An aspartate sits in a loop of the target, a thermonuclease family protein from Hyphomicrobiales. It shares the site with a stretch of chain carrying a phenylalanine, a glutamate and an arginine. The binder is a nanobody.

Target sequence: MPICNHGRRINCVVDGDTIWVDGEKIRLDSINAPEVQGRCDRERVLAARATERLSGLLSADAFEIARKGKDRYDRTLARVTISGRDVGTTLIGEGLAHAWHGQKRSWCSGP

Starting nanobody: QVQLVESGGGLVQAGGSLTLSCVASGRTYSINAMGWFRQAPGKEREFVAAISRSYKRTNYADSVKGRFTISRDDAKNTVYLQMNSLKPEETAVYYCAAFSVYGRRLENLKPKYWGQGTQVTVSS

Predicted starting complex, target first:
């Protein structure tokens, strides 16, 4: 699944926790990726890496979307799995996302 | 948790037309695409057509392109297969199918849910 560019967003990766699938905007549930417009260089670099990694993961033959509802911005909250493996868990394990526990963790205070 | 009920099968003359319908019930939130497969006597079940949930992206088996049209009414959780210029070799049981996975080529996906099938017979 390519990274989103100019034009209509139908099937593309926006960033490390947001994608478009067949015209539906999907937010990966219970994780936070680094922000593309992050306040430090480390966060901005990790955001690019997370985006590219998610794009690569979703270039597999098939993935499942387990929808959990919509947020106030009309995004579908969902878990996305490939062969039974949650892509959100993969990103967390690679240091490209944090598990969400009610507030954001900083990307700018560490090695 | 998803039930699929087909209708519209029957007997038709070669060159004729027929519309199949499939209504999904119980749950539509878990379905990413719906489609049709068919099984002729003594043959394996084969892909016919599928349509995705949101953008209405379609895929067709090469043997039916230009003659068959799949469409979807999301308000009714219903998928339709318009079959035109029917041939005797298209005699088969037609099965509605629902997919819980996303893939670029819908013909390569394995359905999670199946209907009971509806007989289509094309007389020569």

All structures and binding outcomes here come from computation, not from measurement. Residues are numbered sequentially along each chain, not by an antibody scheme. Every replacement is in the nanobody, and each variant is compared with the reference, the best design up to that point.

In CDR3 of the starting nanobody, V101 rests against the target's E64. Does V101Q sacrifice binding strength?

Prediction: No, computed strength improves, and the variant becomes the reference. Q101 lies against the target's A62 and F63 as well as E64, and the binder's S100 gains a hydrogen bond to E64. A longer, polar side chain probably suits this partly charged surface better than valine does.

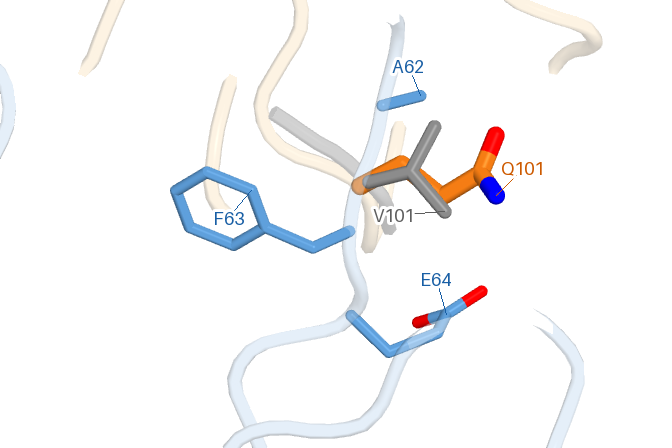
V101Q is shown with the old side chain in gray, the new one in orange, and target residues A62, F63 and E64 in blue. Only one of the repeated predictions is pictured each time, with dashes for its possible hydrogen bonds; the text goes by what most predictions agree on, which may be fewer bonds.

The binder's R53 lies against the like-charged target R67, Q101 covers target A62 to E64, and Y102 touches target N11, V21, D22 and F63. What do R53W, Q101V and Y102G together do to binding?

Prediction: They are expected to impair it severely, and no reliable bound arrangement emerges. Undoing the glutamine gain and removing the tyrosine ring may both contribute, but their effects cannot be separated from that of R53W.

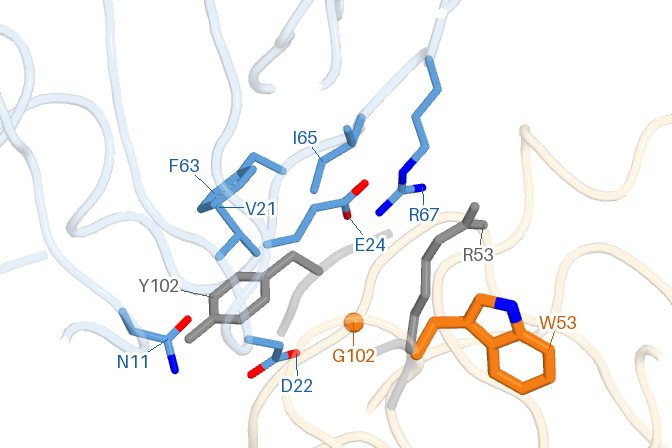
Y102G and R53W are overlaid on the earlier design's pose, beside target N11, V21, D22, E24, F63, I65 and R67.

S52, in CDR2, sits against the target's loop aspartate, D22. Should S52N go into the affinity-maturation round?

Prediction: No; it seems to undermine modelled binding badly, leaving the nanobody's placement uncertain. The space beside D22 may be too tight for asparagine's longer amide side chain.

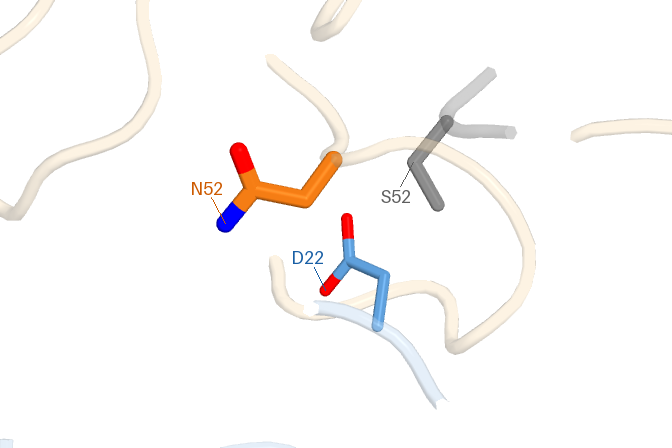
S52N is shown beside target D22.

The binder's S52 touches target D22, while Y55 touches target I10 and D22 and shares a backbone hydrogen bond with the latter. G103 only grazes target D61 and A62. Does combining S52F, Y55W and G103R sacrifice binding strength?

Prediction: Yes, much of the predicted strength is lost, and no convincing complex forms in the model. All three replacements add bulk, so crowding is plausible, though no single one can be blamed.

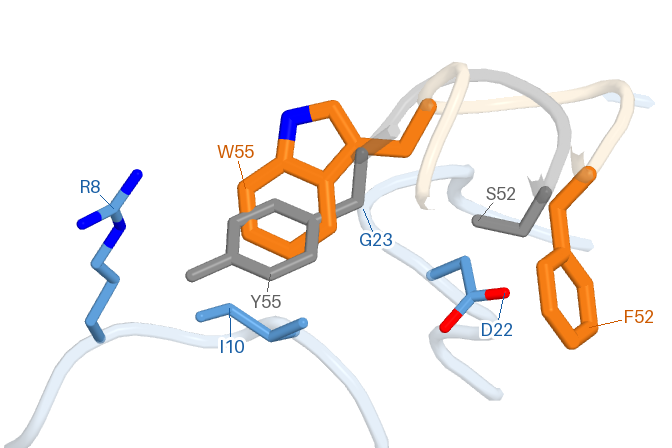
Y55W and S52F appear with target R8, I10, D22 and G23.

N32, in CDR1, touches target I65 and hydrogen-bonds to target R67. In CDR3, S100 hydrogen-bonds to target E64, and Y102 spans target N11, V21, D22 and F63. How do N32E, S100K and Y102T affect binding?

Prediction: They enhance computed binding, and all three enter the reference. E32 forms a salt bridge with R67, while K100 only brushes F63 and E64. T102 gives up the ring's wider contacts but still touches F63 and keeps a backbone-to-backbone hydrogen bond with it. The binder's Y29 and R53 no longer lean on R67. The new charge pair may outweigh these losses, although this variant does not isolate it.

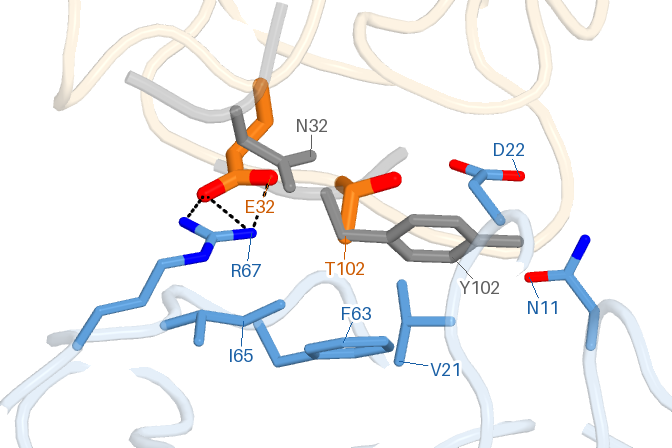
Y102T and N32E are drawn with target N11, V21, D22, F63, I65 and R67.

The binder's T102 now rests on target F63, with their backbones hydrogen-bonded. Should T102L go forward into affinity maturation?

Prediction: No; on this reference it seems to undermine modelled binding. L102 keeps both interactions with F63, and the binder's S52 gains a hydrogen bond to target D22, so the contacts do not explain the decline.

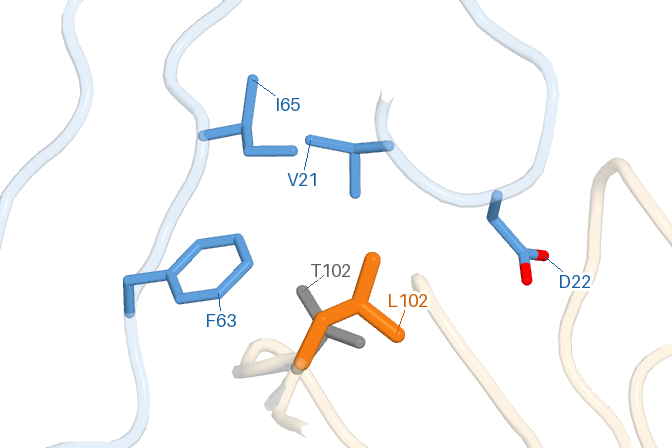
T102L is shown among target V21, D22, F63 and I65.

In CDR2, R53 sits near the positive charge of target R67, and R57 forms a salt bridge with target D22. Do R53I and R57S sacrifice binding strength?

Prediction: Yes, expected strength falls sharply, and the nanobody has no dependable position on the target. Any relief from repulsion at R67 is apparently outweighed, perhaps by the lost salt bridge or by a change in the loop's shape.

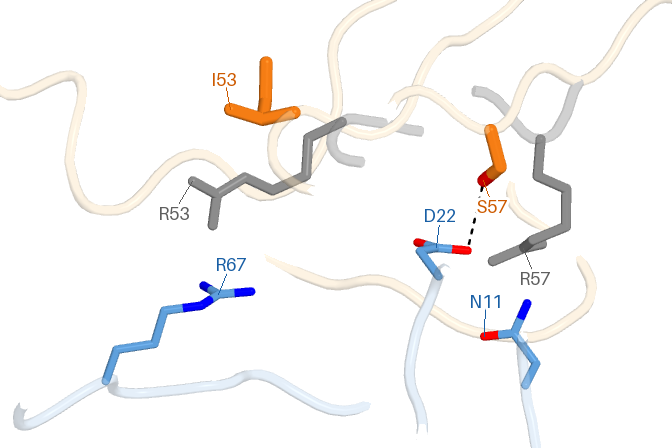
R57S and R53I appear with target N11, D22 and R67.

The binder's Y55 lies against target I10 and D22, bonded to the D22 backbone, and T102 lies against target F63. What does pairing Y55G with T102L do to binding?

Prediction: The pair enhances modelled binding, and this variant becomes the reference. G55 makes no lasting target contact, and L102 keeps the F63 interactions. The binder's S52 and S54 gain hydrogen bonds to D22, while R57 loses its salt bridge there. Since T102L alone is unfavorable, the gain points to Y55G, at least alongside leucine. A small, flexible glycine may let CDR2 settle its serines around the aspartate.

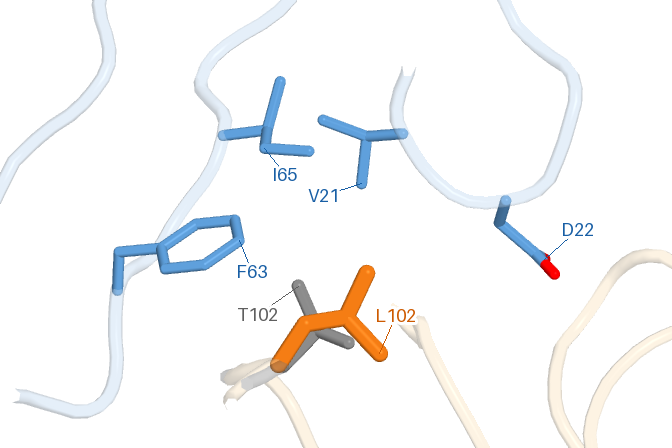
T102L is drawn beside target V21, D22, F63 and I65.

G103, in CDR3, makes only glancing contact with target A62 and F63. Does G103R belong in the affinity-maturation round?

Prediction: No; it seems to weaken computed binding. R103 touches A62 and hydrogen-bonds to the backbone of target A60, and the binder's K100 gains a salt bridge with target E64. These added contacts do not account for the loss; the loop may depend on glycine's backbone freedom.

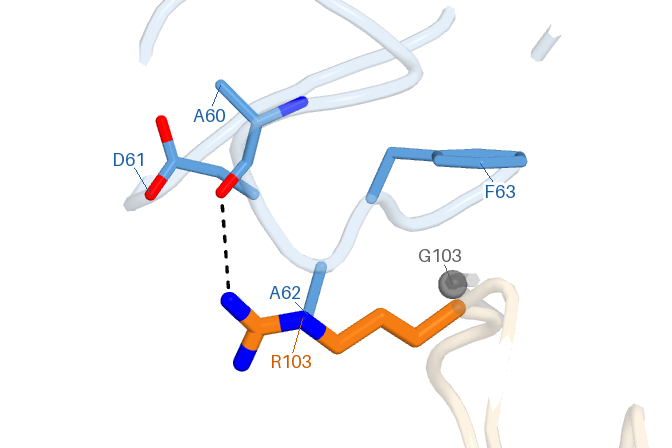
G103R is shown with target A60, D61, A62 and F63.

The binder's E32 pairs with target R67, and L102 sits on target F63. Do E32L and L102E cost binding strength?

Prediction: Yes, the predicted cost is large, and no trustworthy complex emerges. One replacement removes a salt bridge, and the other puts a negative charge beside an aromatic residue and near target D22. Either could be responsible.

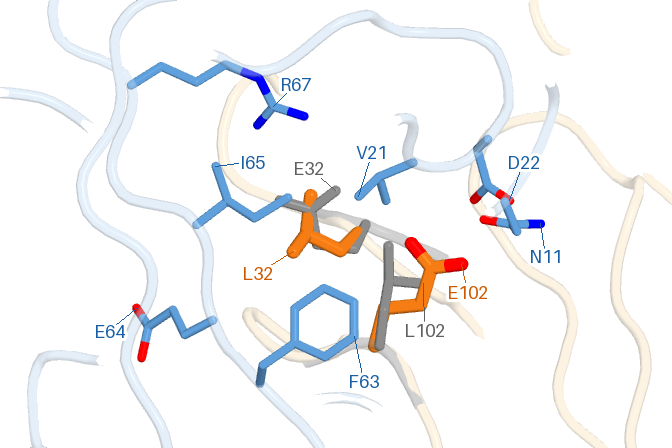
L102E and E32L appear with target N11, V21, D22, F63, E64, I65 and R67.

The binder's S52 hydrogen-bonds to target D22, K100 lightly touches target F63 and E64, and Q101 lies along target A62 to E64. What happens to binding with S52D, K100L and Q101W?

Prediction: Modelled binding is greatly impaired, and the bound orientation becomes uncertain. An aspartate facing D22 would probably be repelled, but losing the lysine near E64 or adding a bulky tryptophan could also matter.

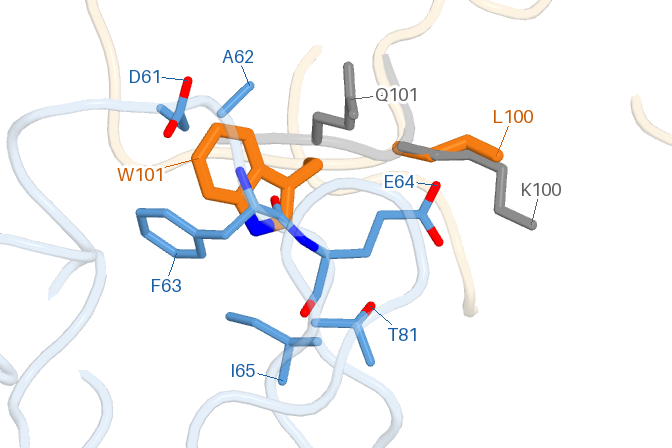
Q101W and K100L are overlaid on the earlier design's pose, with target D61, A62, F63, E64, I65 and T81.

In the reference, S52 offers its hydroxyl to target D22. Should S52T go into the affinity-maturation round?

Prediction: Yes; it seems to boost computed binding, and it joins the reference. T52 keeps the hydrogen bond and also fits against D22. Unlike asparagine, phenylalanine or aspartate, threonine holds a hydroxyl at serine's reach, and its extra methyl group probably makes the fit snugger.

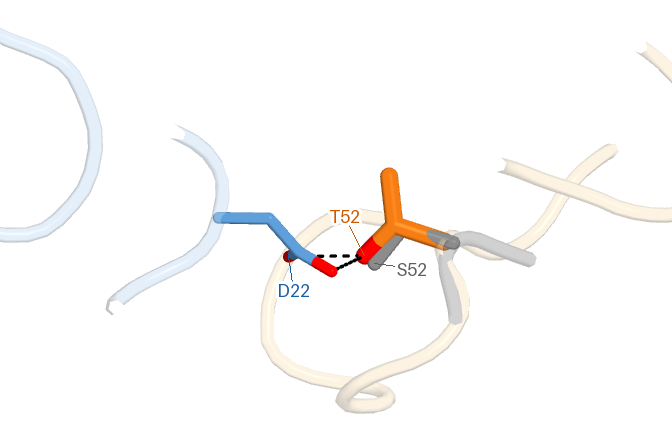
S52T is drawn next to target D22.

K56, in CDR2, leans on target I10, and L102, in CDR3, on target F63. Do K56W and L102W sacrifice binding strength?

Prediction: Yes, expected strength drops. W56 reaches target R8, I10 and D22. W102 spreads over target M1, N11, V21, D22 and F63, keeps the F63 backbone bond and hydrogen-bonds to D22. The binder's R53 again touches target R67, and R57 regains its salt bridge, but T52 and S54 lose their hydrogen bonds to D22. The broader contact seemingly fails to repay that loss.

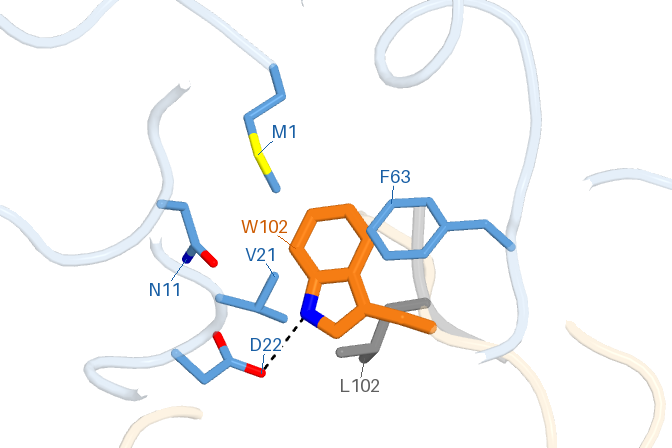
L102W is shown with target M1, N11, V21, D22 and F63.

The binder's L102 has a nonpolar side chain and lies against target F63. What does L102N do to binding?

Prediction: It is expected to impair binding severely. N102 keeps the F63 interactions and hydrogen-bonds to target D22, but the nanobody shifts, and its T52 and S54 lose their bonds to that aspartate. Like tryptophan, asparagine at this position may compete with CDR2 for D22.

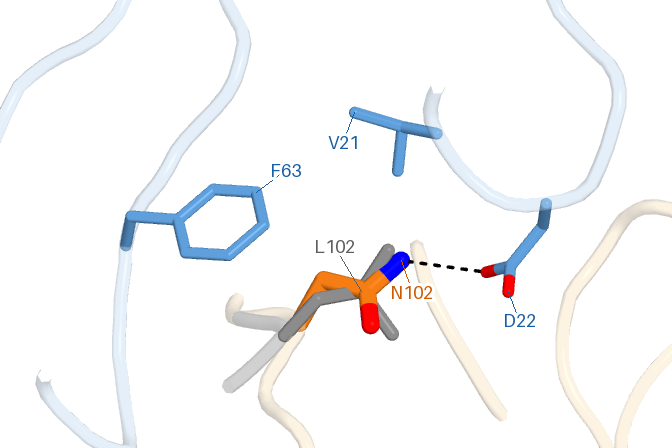
L102N appears beside target V21, D22 and F63.

The binder's E32 holds target R67 in a salt bridge. Should E32Q be taken into affinity maturation?

Prediction: No; it seems to undermine modelled binding heavily. Q32 still hydrogen-bonds to R67, but the salt bridge is gone. Glutamine has nearly the shape of glutamate, so the negative charge is probably what matters in this reference.

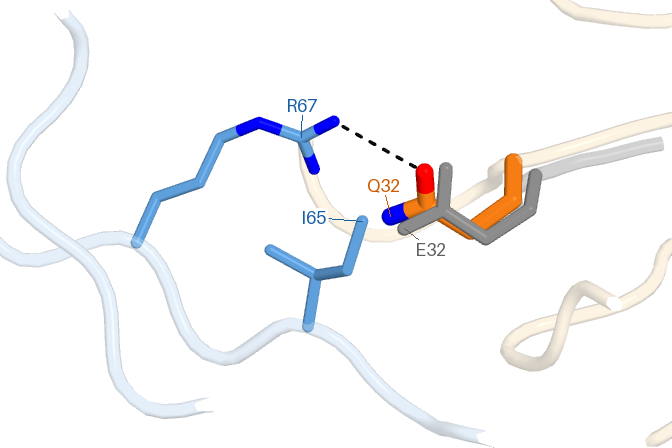
E32Q is drawn with target I65 and R67.

The binder's G103 just skims target D61 and F63. Does G103F sacrifice binding strength?

Prediction: Yes, computed strength declines. F103 lies across target S59, A60, D61 and A62, but the binder's L109 loses its own contact with A62. In CDR2, S54 loses its backbone hydrogen bond to target D22, and K56 moves from target I10 to D22. As with arginine, a large side chain here may strain the loop or disturb how the nanobody sits.

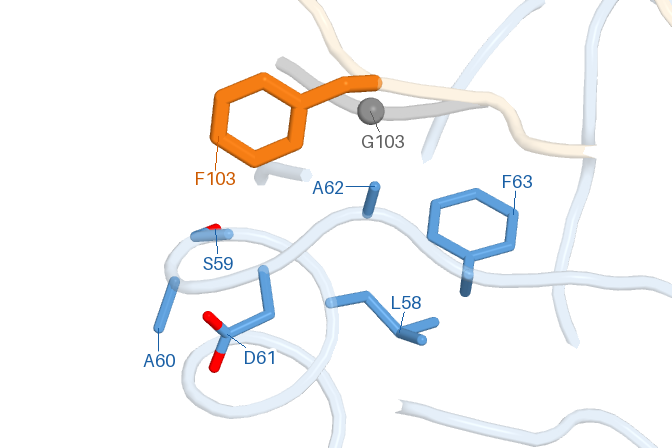
G103F is shown with target L58, S59, A60, D61, A62 and F63.

The best design overall is the reference established by S52T. It carries N32E, S52T, Y55G, S100K, V101Q and Y102L relative to the start. It is predicted to bind far better than the starting nanobody, and its interface is modelled with confidence.

Final nanobody: QVQLVESGGGLVQAGGSLTLSCVASGRTYSIEAMGWFRQAPGKEREFVAAITRSGKRTNYADSVKGRFTISRDDAKNTVYLQMNSLKPEETAVYYCAAFKQLGRRLENLKPKYWGQGTQVTVSS

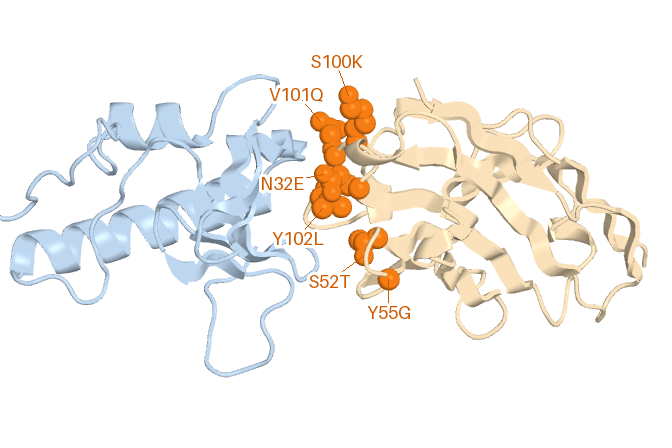
The whole final complex shows the target in pale blue and the binder in pale orange, with side chains that differ from the start as orange spheres.

What does this target want from a binder? The predictions favor a negative charge at binder position 32, opposite target R67, and short hydroxyl side chains at 52 and 54 to hydrogen-bond with target D22, with threonine preferred at 52. They favor glycine at 55 when leucine occupies 102, and the neighboring K56 rests on target I10.

In CDR3, the favored design lays Q101 against target A62 and F63, and sets L102 on F63 with their backbones hydrogen-bonded. Glycine stays at 103. The binder's K100 pairs with target E64 and L109 touches target A62, though neither is tested alone.

The predictions argue against neutralizing E32, exchanging the hydroxyl at 52 for an amide, removing R53 and R57 together, putting large side chains at 103, or giving position 102 a side chain that competes for target D22. Broader contact is not enough: the variants that add it while loosening CDR2's hydrogen bonds to that aspartate are predicted to bind less well.